# Side-chain swaps in a nanobody against a GIY-YIG nuclease family protein

The target, a bacterial GIY-YIG nuclease family protein: MLVEFFPIEDVDSRVTQKSPGVYLFSRDGRTVAYVGRADNDIRTQIKQLVCDDYGYPYCFFEYTSSAKDAYVKECEYYHKYVPSDNTHHPTPPPGTNWKCPVVGCPLP

The starting nanobody, numbered sequentially along its chain: EVQLVESGGGLVQPGGSLRLSCTASGMIYDLHVMGWYRQAPGNQRELAATIFRSGSTKYADSVKGRFTISRDKNTVYLQMNSLKPEDTAVYYCHLREYSHLGGSTDYWGQGTQVTVSS

Backbone model:
């Protein structure tokens, strides 16, 4: 199923809750270029990137119930889309023992 | 912690060229930008060029068309052509890293001197 990206200009109307979450960026609105997560506040974090003119015109996001769920979704999207701009596997927060849930991932 | 090491500065005549390089080491999150700032004597540090994770670039108006920023993995380059005396400054490598907890951290190199003089 294709990701339903929205223009980065719509972030304020689309991302309305302080919540952990996972996000995707795209250059063309079709191909996933980058996968990231917010451990606390996806609204503020995406808005900061937009204000810093980070250079991706399209965004997609999902709220998650916890930072752990955000990490899990980040891993799943990282493996699913193999984004061109991610050069490292997602890293859990320091002091956690969370592991990538994806079967066949070379990182335990 | 991220460490930045610059090289490539020096003395050059007006119209000449220099190529700066900066290598970033340490644990670097993928969500970051790299760039070059410069500071002439008596002035504030100002942006010269930025390269974003997306591949997009941004330049100060004063260097547009003469400077080219590029990147190969953890090394960023600044090709400086048609140098003018006004380009004389200490050039600092910069990395801004965005946290999963929110906010950002700025890392700076020690700087490399570029002098454009006859």
């Amino acid at each position: 199923m294709l990701v339903e990206f929205f223009p980065i200009e719509d972030v304020d109307s689309r991302v309305t809750q302080k919540s952990p979450g996972v996000y995707l960026f795209s250059r063309d609105g079709r191909t996933v270029a980058y996968v990231g997560r917010a451990d606390n506040d996806i609204r503020t974090q995406i808005k900061q990137l937009v204000c810093d003119d980070y250079g991706y015109p399209y965004c997609f996001f999902e709220y998650t119930s916890s930072a752990k769920d955000a990490y899990v979704k980040e891993c799943e999207y990282y493996h699913k889309y193999v984004p061109s701009d991610n050069t490292h596997h997602p890293t859990p927060p320091p002091g956690t023992n969370w592991k990538c849930p994806v079967v066949g991932c070379p990182l335990p | 912690e991220v460490q930045l090491v610059e090289s490539g500065g020096g003395l050059v005549q007006p119209g000449g060229s220099l190529r700066l390089s900066c290598t970033a080491s340490g644990m670097i999150y993928d969500l970051h930008v790299m760039g070059w700032y410069r500071q002439a004597p008596g002035n504030q540090r100002e942006l010269a060029a930025t390269i974003f994770r997306s591949g997009s670039t941004k330049y100060a108006d004063s260097v547009k068309g003469r400077f080219t920023i590029s990147r190969d993995k953890n090394t960023v380059y600044l090709q400086m052509n048609s140098l003018k005396p006004e380009d004389t400054a200490v050039y600092y490598c910069h990395l801004r890293e965005y946290s999963h907890l929110g906010g950002s951290t700025d890392y700076w190199g020690q700087g490399t001197q570029v002098t454009v003089s006859s």

All structures and binding effects here are computed predictions, not measurements.

1. Is the target predicted to be bound less tightly after swapping the binder's valine 33 to lysine, in CDR1? No, more tightly. Val33 rests against the target's Tyr54, whereas Lys33 just reaches its Asp52. A positive charge near that carboxylate may explain the gain, although the contact is faint and the binder's Asp30 draws away from the target's Tyr34 and His88. This design becomes the running best.

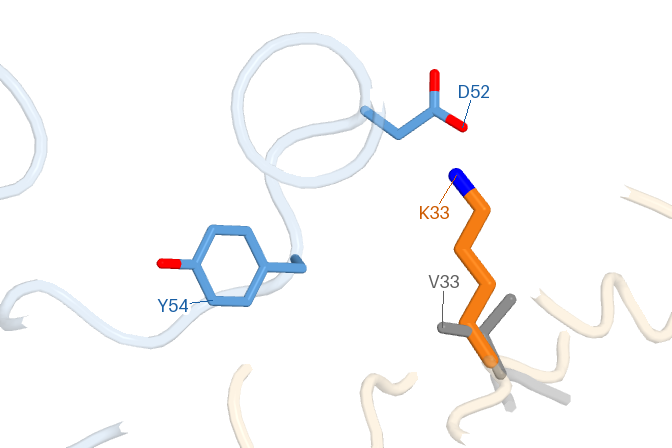
Valine 33 to lysine, with the old side chain in gray, the new one in orange and the target's Asp52 and Tyr54 in blue. Only one of the repeated predictions is pictured each time, with dashes for its possible hydrogen bonds; some don't hold up in repeat predictions, and the text doesn't count them.

2. Where does histidine 100 to tyrosine, in CDR3, belong: stronger binder, weaker binder or no change? Weaker binder, by prediction. Both rings lie against the target's Arg37 and Asp39, and both residues hydrogen-bond to Asp39 backbone to backbone. Tyrosine also touches the target's Pro93 and bonds to the backbone of Pro92, so the contacts do not explain the loss. His100 stays.

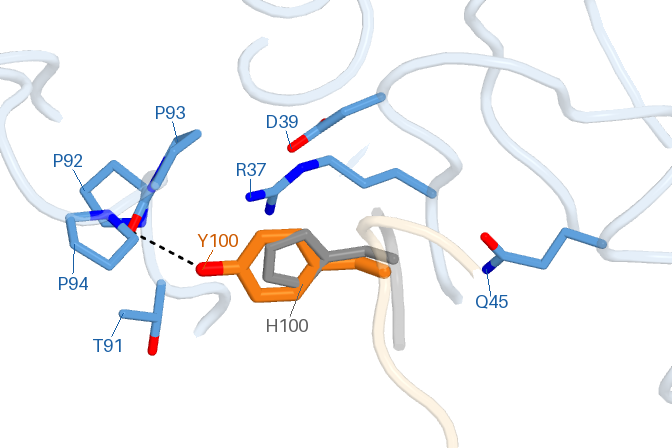
Histidine 100 to tyrosine, with the target's Arg37, Asp39, Pro92 and Pro93.

3. Does leucine 31 to tryptophan, in CDR1, enhance predicted binding? Yes, greatly. Leucine touches the target's Tyr34 and Leu49, and tryptophan extends to Phe25 and Tyr56 as well, though a backbone hydrogen bond to Tyr34 goes. The broad indole ring probably fills this largely aromatic patch better. The binder's Lys33 also takes over from its Arg96 in a salt bridge with the target's Asp52. The running best now carries Trp31 and Lys33.

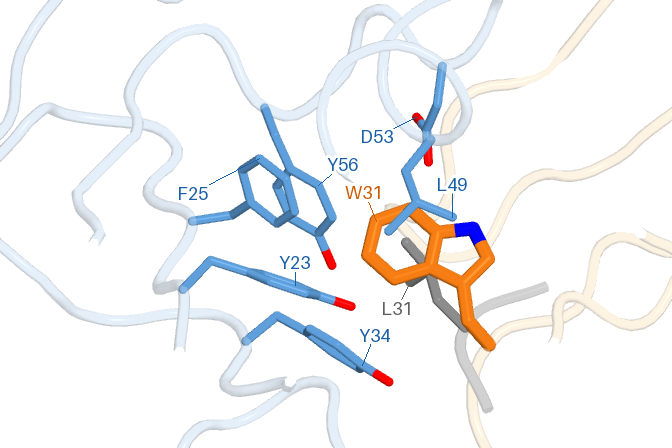
Leucine 31 to tryptophan, with the target's Phe25, Tyr34, Leu49 and Tyr56.

4. Does arginine 53 to tyrosine, in CDR2, favour or disfavour modelled binding? It strongly disfavours it. Like arginine, tyrosine leans on the target's Tyr34 and hydrogen-bonds to the backbone of Asp85, but the binder's Asp30 loses its bond to the target's Thr87 backbone. That seems little for so large a drop, and the loss of a positive charge near Asp85 may contribute. Arg53 stays.

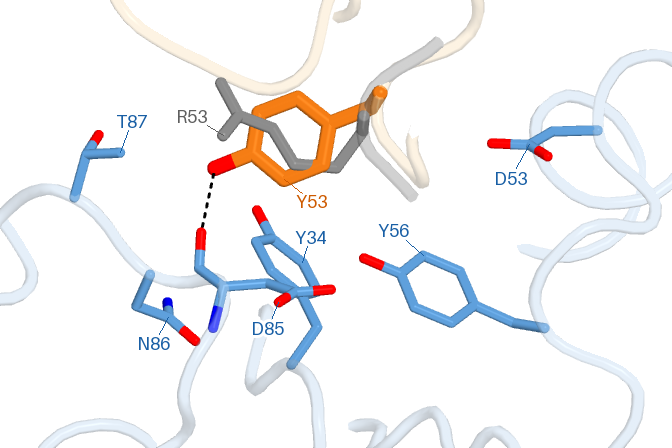
Arginine 53 to tyrosine, with the target's Tyr34, Asp85 and Thr87.

5. Does swapping the same arginine 53 to isoleucine do anything to predicted binding? Yes, it weakens it. Isoleucine still meets the target's Tyr34, but its hydrocarbon side chain cannot bond to the Asp85 backbone. CDR1 gains some contacts, while its Asp30 loses hydrogen bonds to the target's Tyr34 and Thr87. Both replacements remove a charge and disturb Asp30, suggesting that arginine helps organise this region. The swap is dropped.

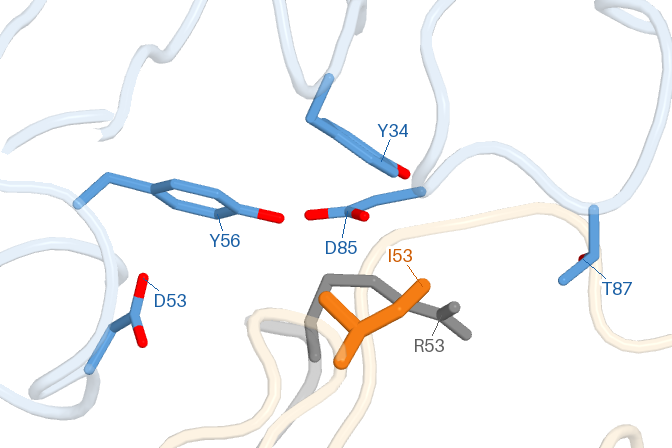
Arginine 53 to isoleucine, with the target's Tyr34, Asp85 and Thr87.

6. Is the target expected to be held less tightly after histidine 100 to leucine? Yes, much less tightly. Leucine keeps the contacts with the target's Arg37 and Asp39, including the backbone pairing, but lacks a hydrogen bond that histidine can make to Arg37. The binder's Trp31 also parts from the target's Phe25 and Tyr34. A branched, oily side chain probably suits this charged site poorly, and the running best is unchanged.

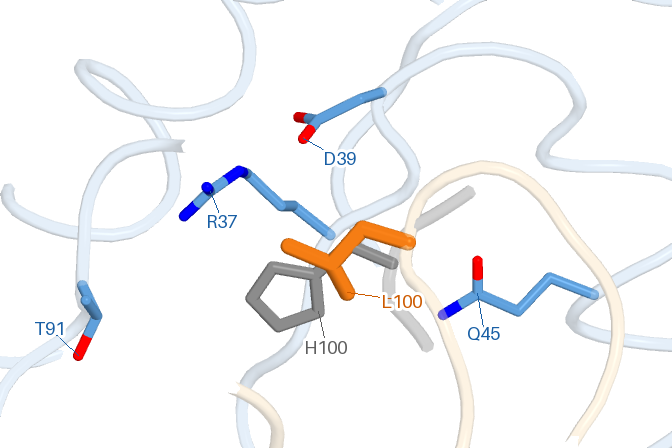
Histidine 100 to leucine, with the target's Arg37 and Asp39.

7. Is phenylalanine 52 to valine, in CDR2, predicted to give a stronger binder, a weaker one or no change? A weaker one. The ring covers the target's Asp52 and Asp53, whereas valine meets Asp53 and Tyr54. In CDR1, Asp30 loses its hydrogen bonds to the target's Thr87 and Trp31 leaves Phe25, so the smaller side chain may let the binder settle less favourably. Phe52 stays.

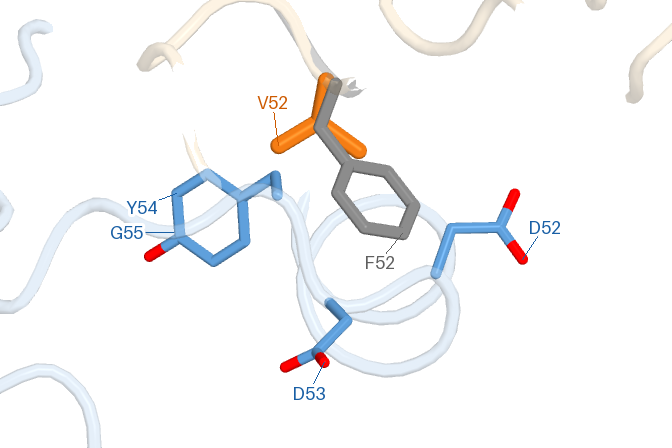
Phenylalanine 52 to valine, with the target's Asp52, Asp53 and Tyr54.

8. Does the tyrosine 98 to phenylalanine variant, in CDR3, enhance computed binding? Yes, it does. Tyrosine lies against the target's helical Gln48 and Leu49, and phenylalanine keeps both and adds Asp52. The hydroxyl has no target hydrogen bond in the running best, so removing it may let the ring sit more snugly. The binder's Trp31 also regains its backbone bond to the target's Tyr34. Phe98 joins the running best.

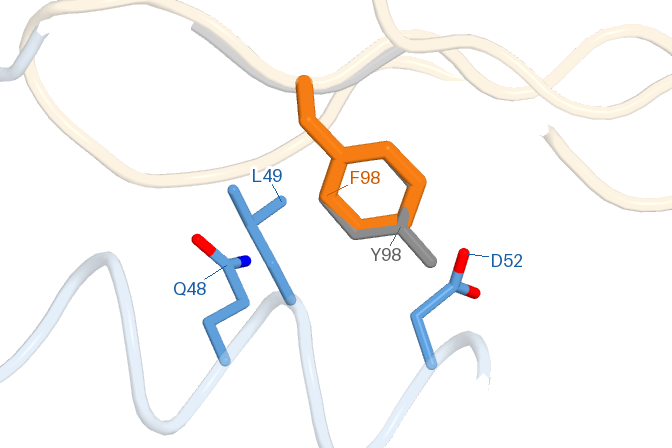
Tyrosine 98 to phenylalanine, with the target's Gln48, Leu49 and Asp52.

9. Does histidine 100 to lysine favour predicted binding or disfavour it? It disfavours it heavily. Lysine keeps the backbone pairing with the target's Asp39 and forms a salt bridge with Glu74, but brings its charge close to the positive Arg37. Repulsion may outweigh the new bridge, and the binder's Asp30 loses contacts too. With tyrosine costing less than leucine or lysine, this site seems to prefer a flat ring, ideally a compact one. His100 stays.

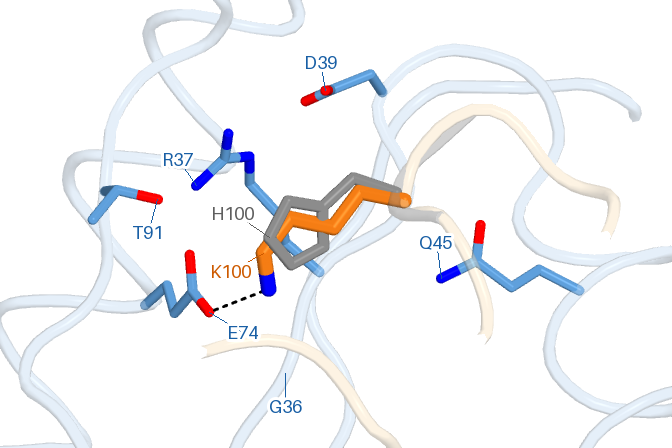
Histidine 100 to lysine, with the target's Arg37, Asp39 and Glu74.

10. Does glutamate 97 to glutamine, in CDR3, affect modelled binding at all? Yes, it weakens it. Neither residue makes lasting contact with the target, yet the binder's Asp30 slips from the target's Asn86 and Trp31 loses its backbone bond to Tyr34. Any effect is presumably indirect, perhaps through the shape of the binder's loops. Glu97 stays.

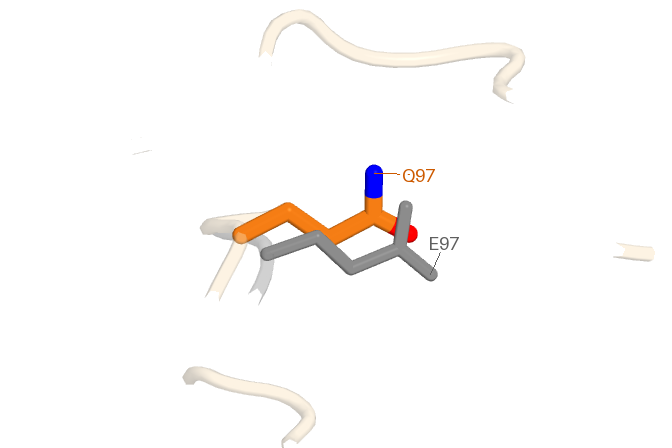
Glutamate 97 to glutamine, with no target residue near enough to be drawn.

11. Is the target predicted to be bound less tightly after aspartate 30 to leucine, in CDR1? Yes, far less tightly. Aspartate hydrogen-bonds to the target's Tyr34, Asn86 and Thr87, and to the backbone of Thr87 and His88. Leucine is similar in size, but its side chain cannot accept hydrogen bonds, which probably explains the drop. The variant has no reliable modelled placement, so its contacts are unknown. Asp30 stays.

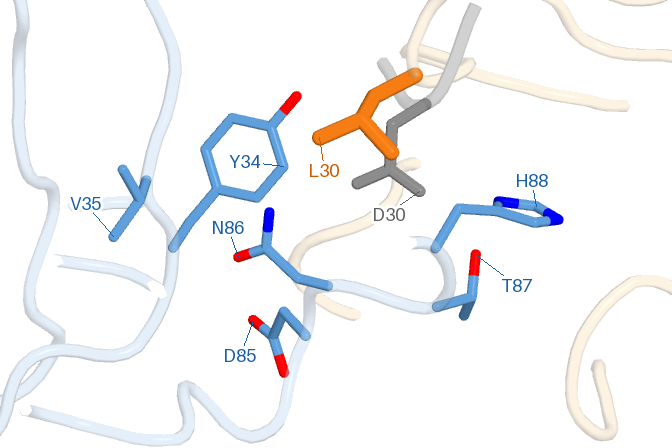
Aspartate 30 to leucine, with the target's Tyr34, Asn86, Thr87 and His88.

12. Which bin does the prediction give serine 54 to glutamate, in CDR2: stronger, weaker or no change? Weaker, by a wide margin. Serine fits against the target's Gly55 and Tyr56, bonding to Asp53 through its hydroxyl and to Arg27 and Asp53 through its backbone. A longer, negative side chain could crowd the site and repel Asp53, though the new arrangement is too uncertain to confirm this. Ser54 stays.

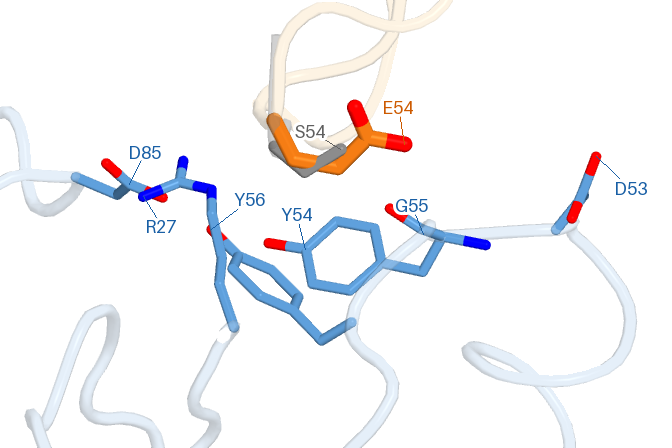
Serine 54 to glutamate, with the target's Arg27, Asp53, Gly55 and Tyr56.

13. Does glycine 102 to phenylalanine, in CDR3, enhance predicted binding? No, it reduces it. Glycine grazes the target's Gln45 and Gln48, while phenylalanine finds no steady partner. The binder shifts on the target, and its Lys33 trades the Asp52 salt bridge for bonds to the backbone of Asp52 and Asp53. The loop may need glycine's small size or flexibility. Gly102 stays.

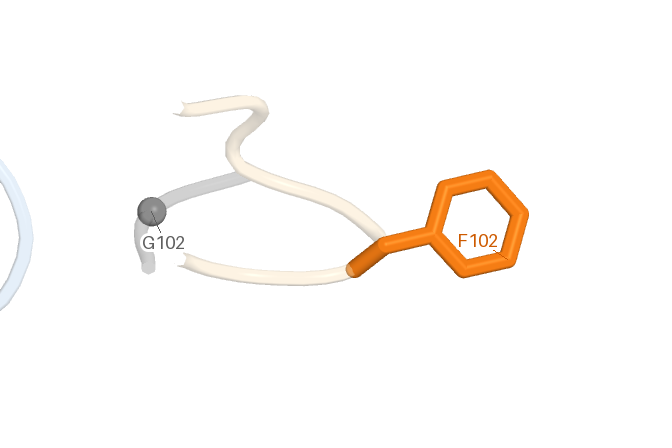
Glycine 102 to phenylalanine, with the old binder laid onto the new pose and no target residue in range.

14. Does serine 104 to asparagine, in CDR3, favour or disfavour computed binding? It sharply disfavours it. Serine only brushes the target's Gln48, and the asparagine variant cannot be placed with confidence, so contacts give no explanation. One possibility is disturbance of the binder's neighbouring Gly103, whose backbone bonds to Gln48. Ser104 stays.

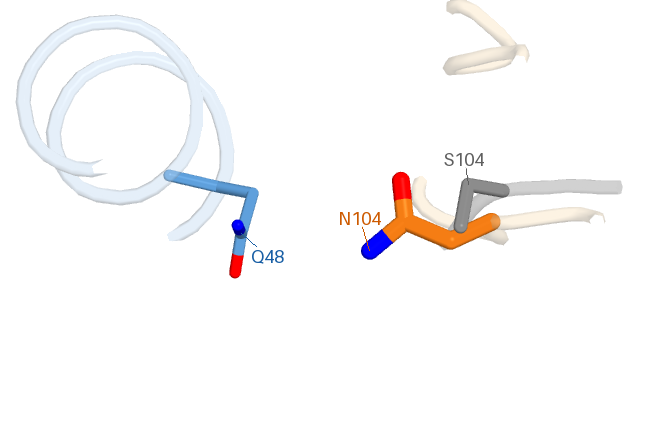
Serine 104 to asparagine, with the target's Gln48.

15. Does returning tryptophan 31 to leucine do anything to predicted binding? Yes, it weakens it greatly. Leucine still touches the target's Tyr34, Leu49 and Tyr56, but loses Phe25 and the backbone bond to Tyr34. The salt bridge from the binder's Lys33 to the target's Asp52 also goes. This mirrors design 3 and suggests that the large ring both fills its patch and steadies nearby contacts. Trp31 stays.

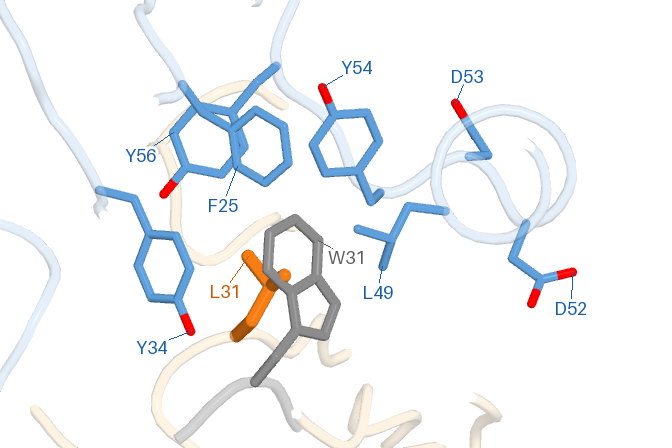
Tryptophan 31 to leucine, with the target's Phe25, Tyr34, Leu49 and Tyr56.

16. Is the target expected to be held less tightly after serine 99 to leucine, in CDR3? Yes, considerably less tightly. Either residue only skims the target's Gln45, so local contacts do not account for it. CDR1 rearranges, with Asp30 losing the target's Asn86 and its bonds to the Thr87 and His88 backbone, which may matter more than the contacts gained. Ser99 stays.

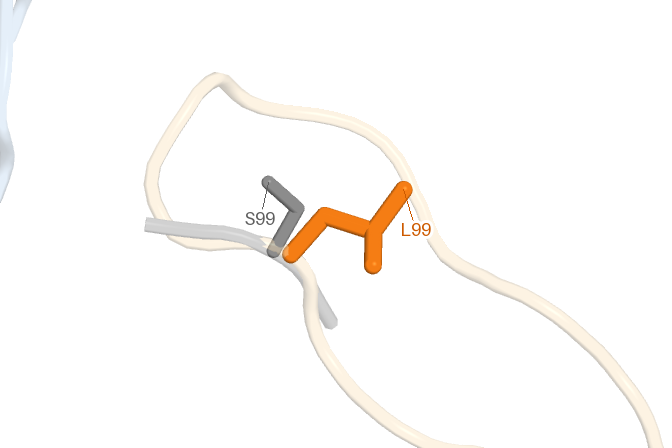
Serine 99 to leucine, with no target residue close enough to show.

17. Is glycine 102 to glutamine a stronger binder, a weaker one or no change? A weaker one, as modelled. Glycine's light touch on the target's Gln45 and Gln48 is lost, and glutamine makes no lasting contact. The binder shifts again, and its Asp30 loses bonds to the target's Thr87 and His88 backbone. Polar and aromatic replacements both cost here, suggesting that the loop prefers no side chain. Gly102 stays.

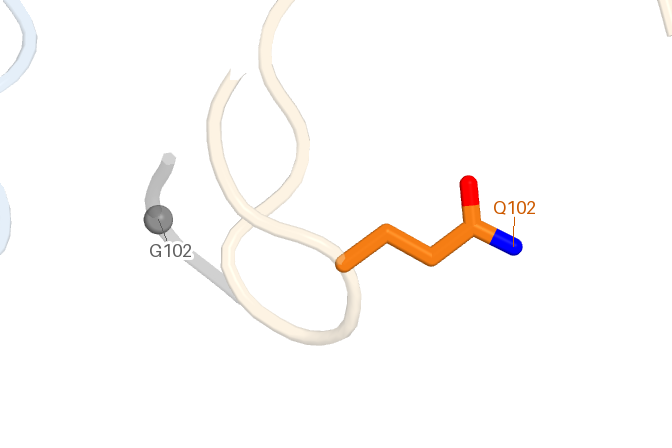
Glycine 102 to glutamine, with the old binder overlaid on the new pose and no target residue nearby.

The best overall is design 8, which combines valine 33 to lysine, leucine 31 to tryptophan and tyrosine 98 to phenylalanine. Its interface is modelled with confidence, and it is predicted to bind far better than the starting nanobody.

Its sequence is: EVQLVESGGGLVQPGGSLRLSCTASGMIYDWHKMGWYRQAPGNQRELAATIFRSGSTKYADSVKGRFTISRDKNTVYLQMNSLKPEDTAVYYCHLREFSHLGGSTDYWGQGTQVTVSS

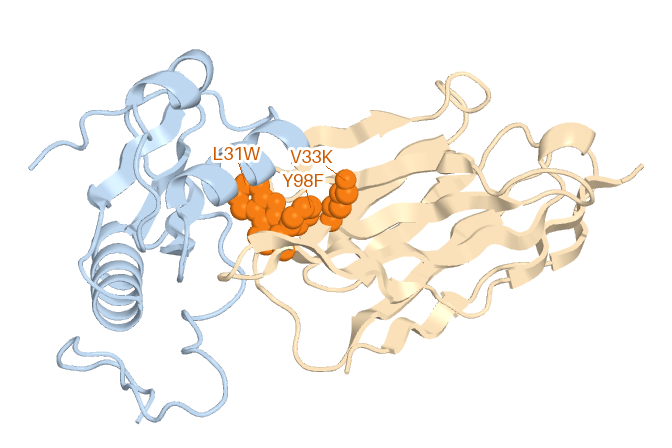
The whole final complex, with the target pale blue, the binder pale orange and the changed side chains as orange spheres.

The predictions favour a binder anchored through CDR1: a large aromatic at 31 against the target's Phe25, Tyr34, Leu49 and Tyr56, aspartate at 30 bonding to the target's Asn86 to His88 loop, and lysine at 33 paired with its Asp52. In CDR2 they favour phenylalanine at 52, arginine at 53 near the target's Asp85, and a small serine at 54 beside its Asp53. In CDR3 they favour a ring without a hydroxyl at 98, against the target's Gln48 and Leu49, and histidine at 100, against its Arg37 and Asp39.

They argue against oily replacements for the binder's Asp30 or His100, positive charge beside the target's Arg37, and glutamate beside its Asp53. They also discourage enlarging the binder's Ser99, Gly102 or Ser104, or neutralising its Glu97, even though these residues make little or no contact with the target.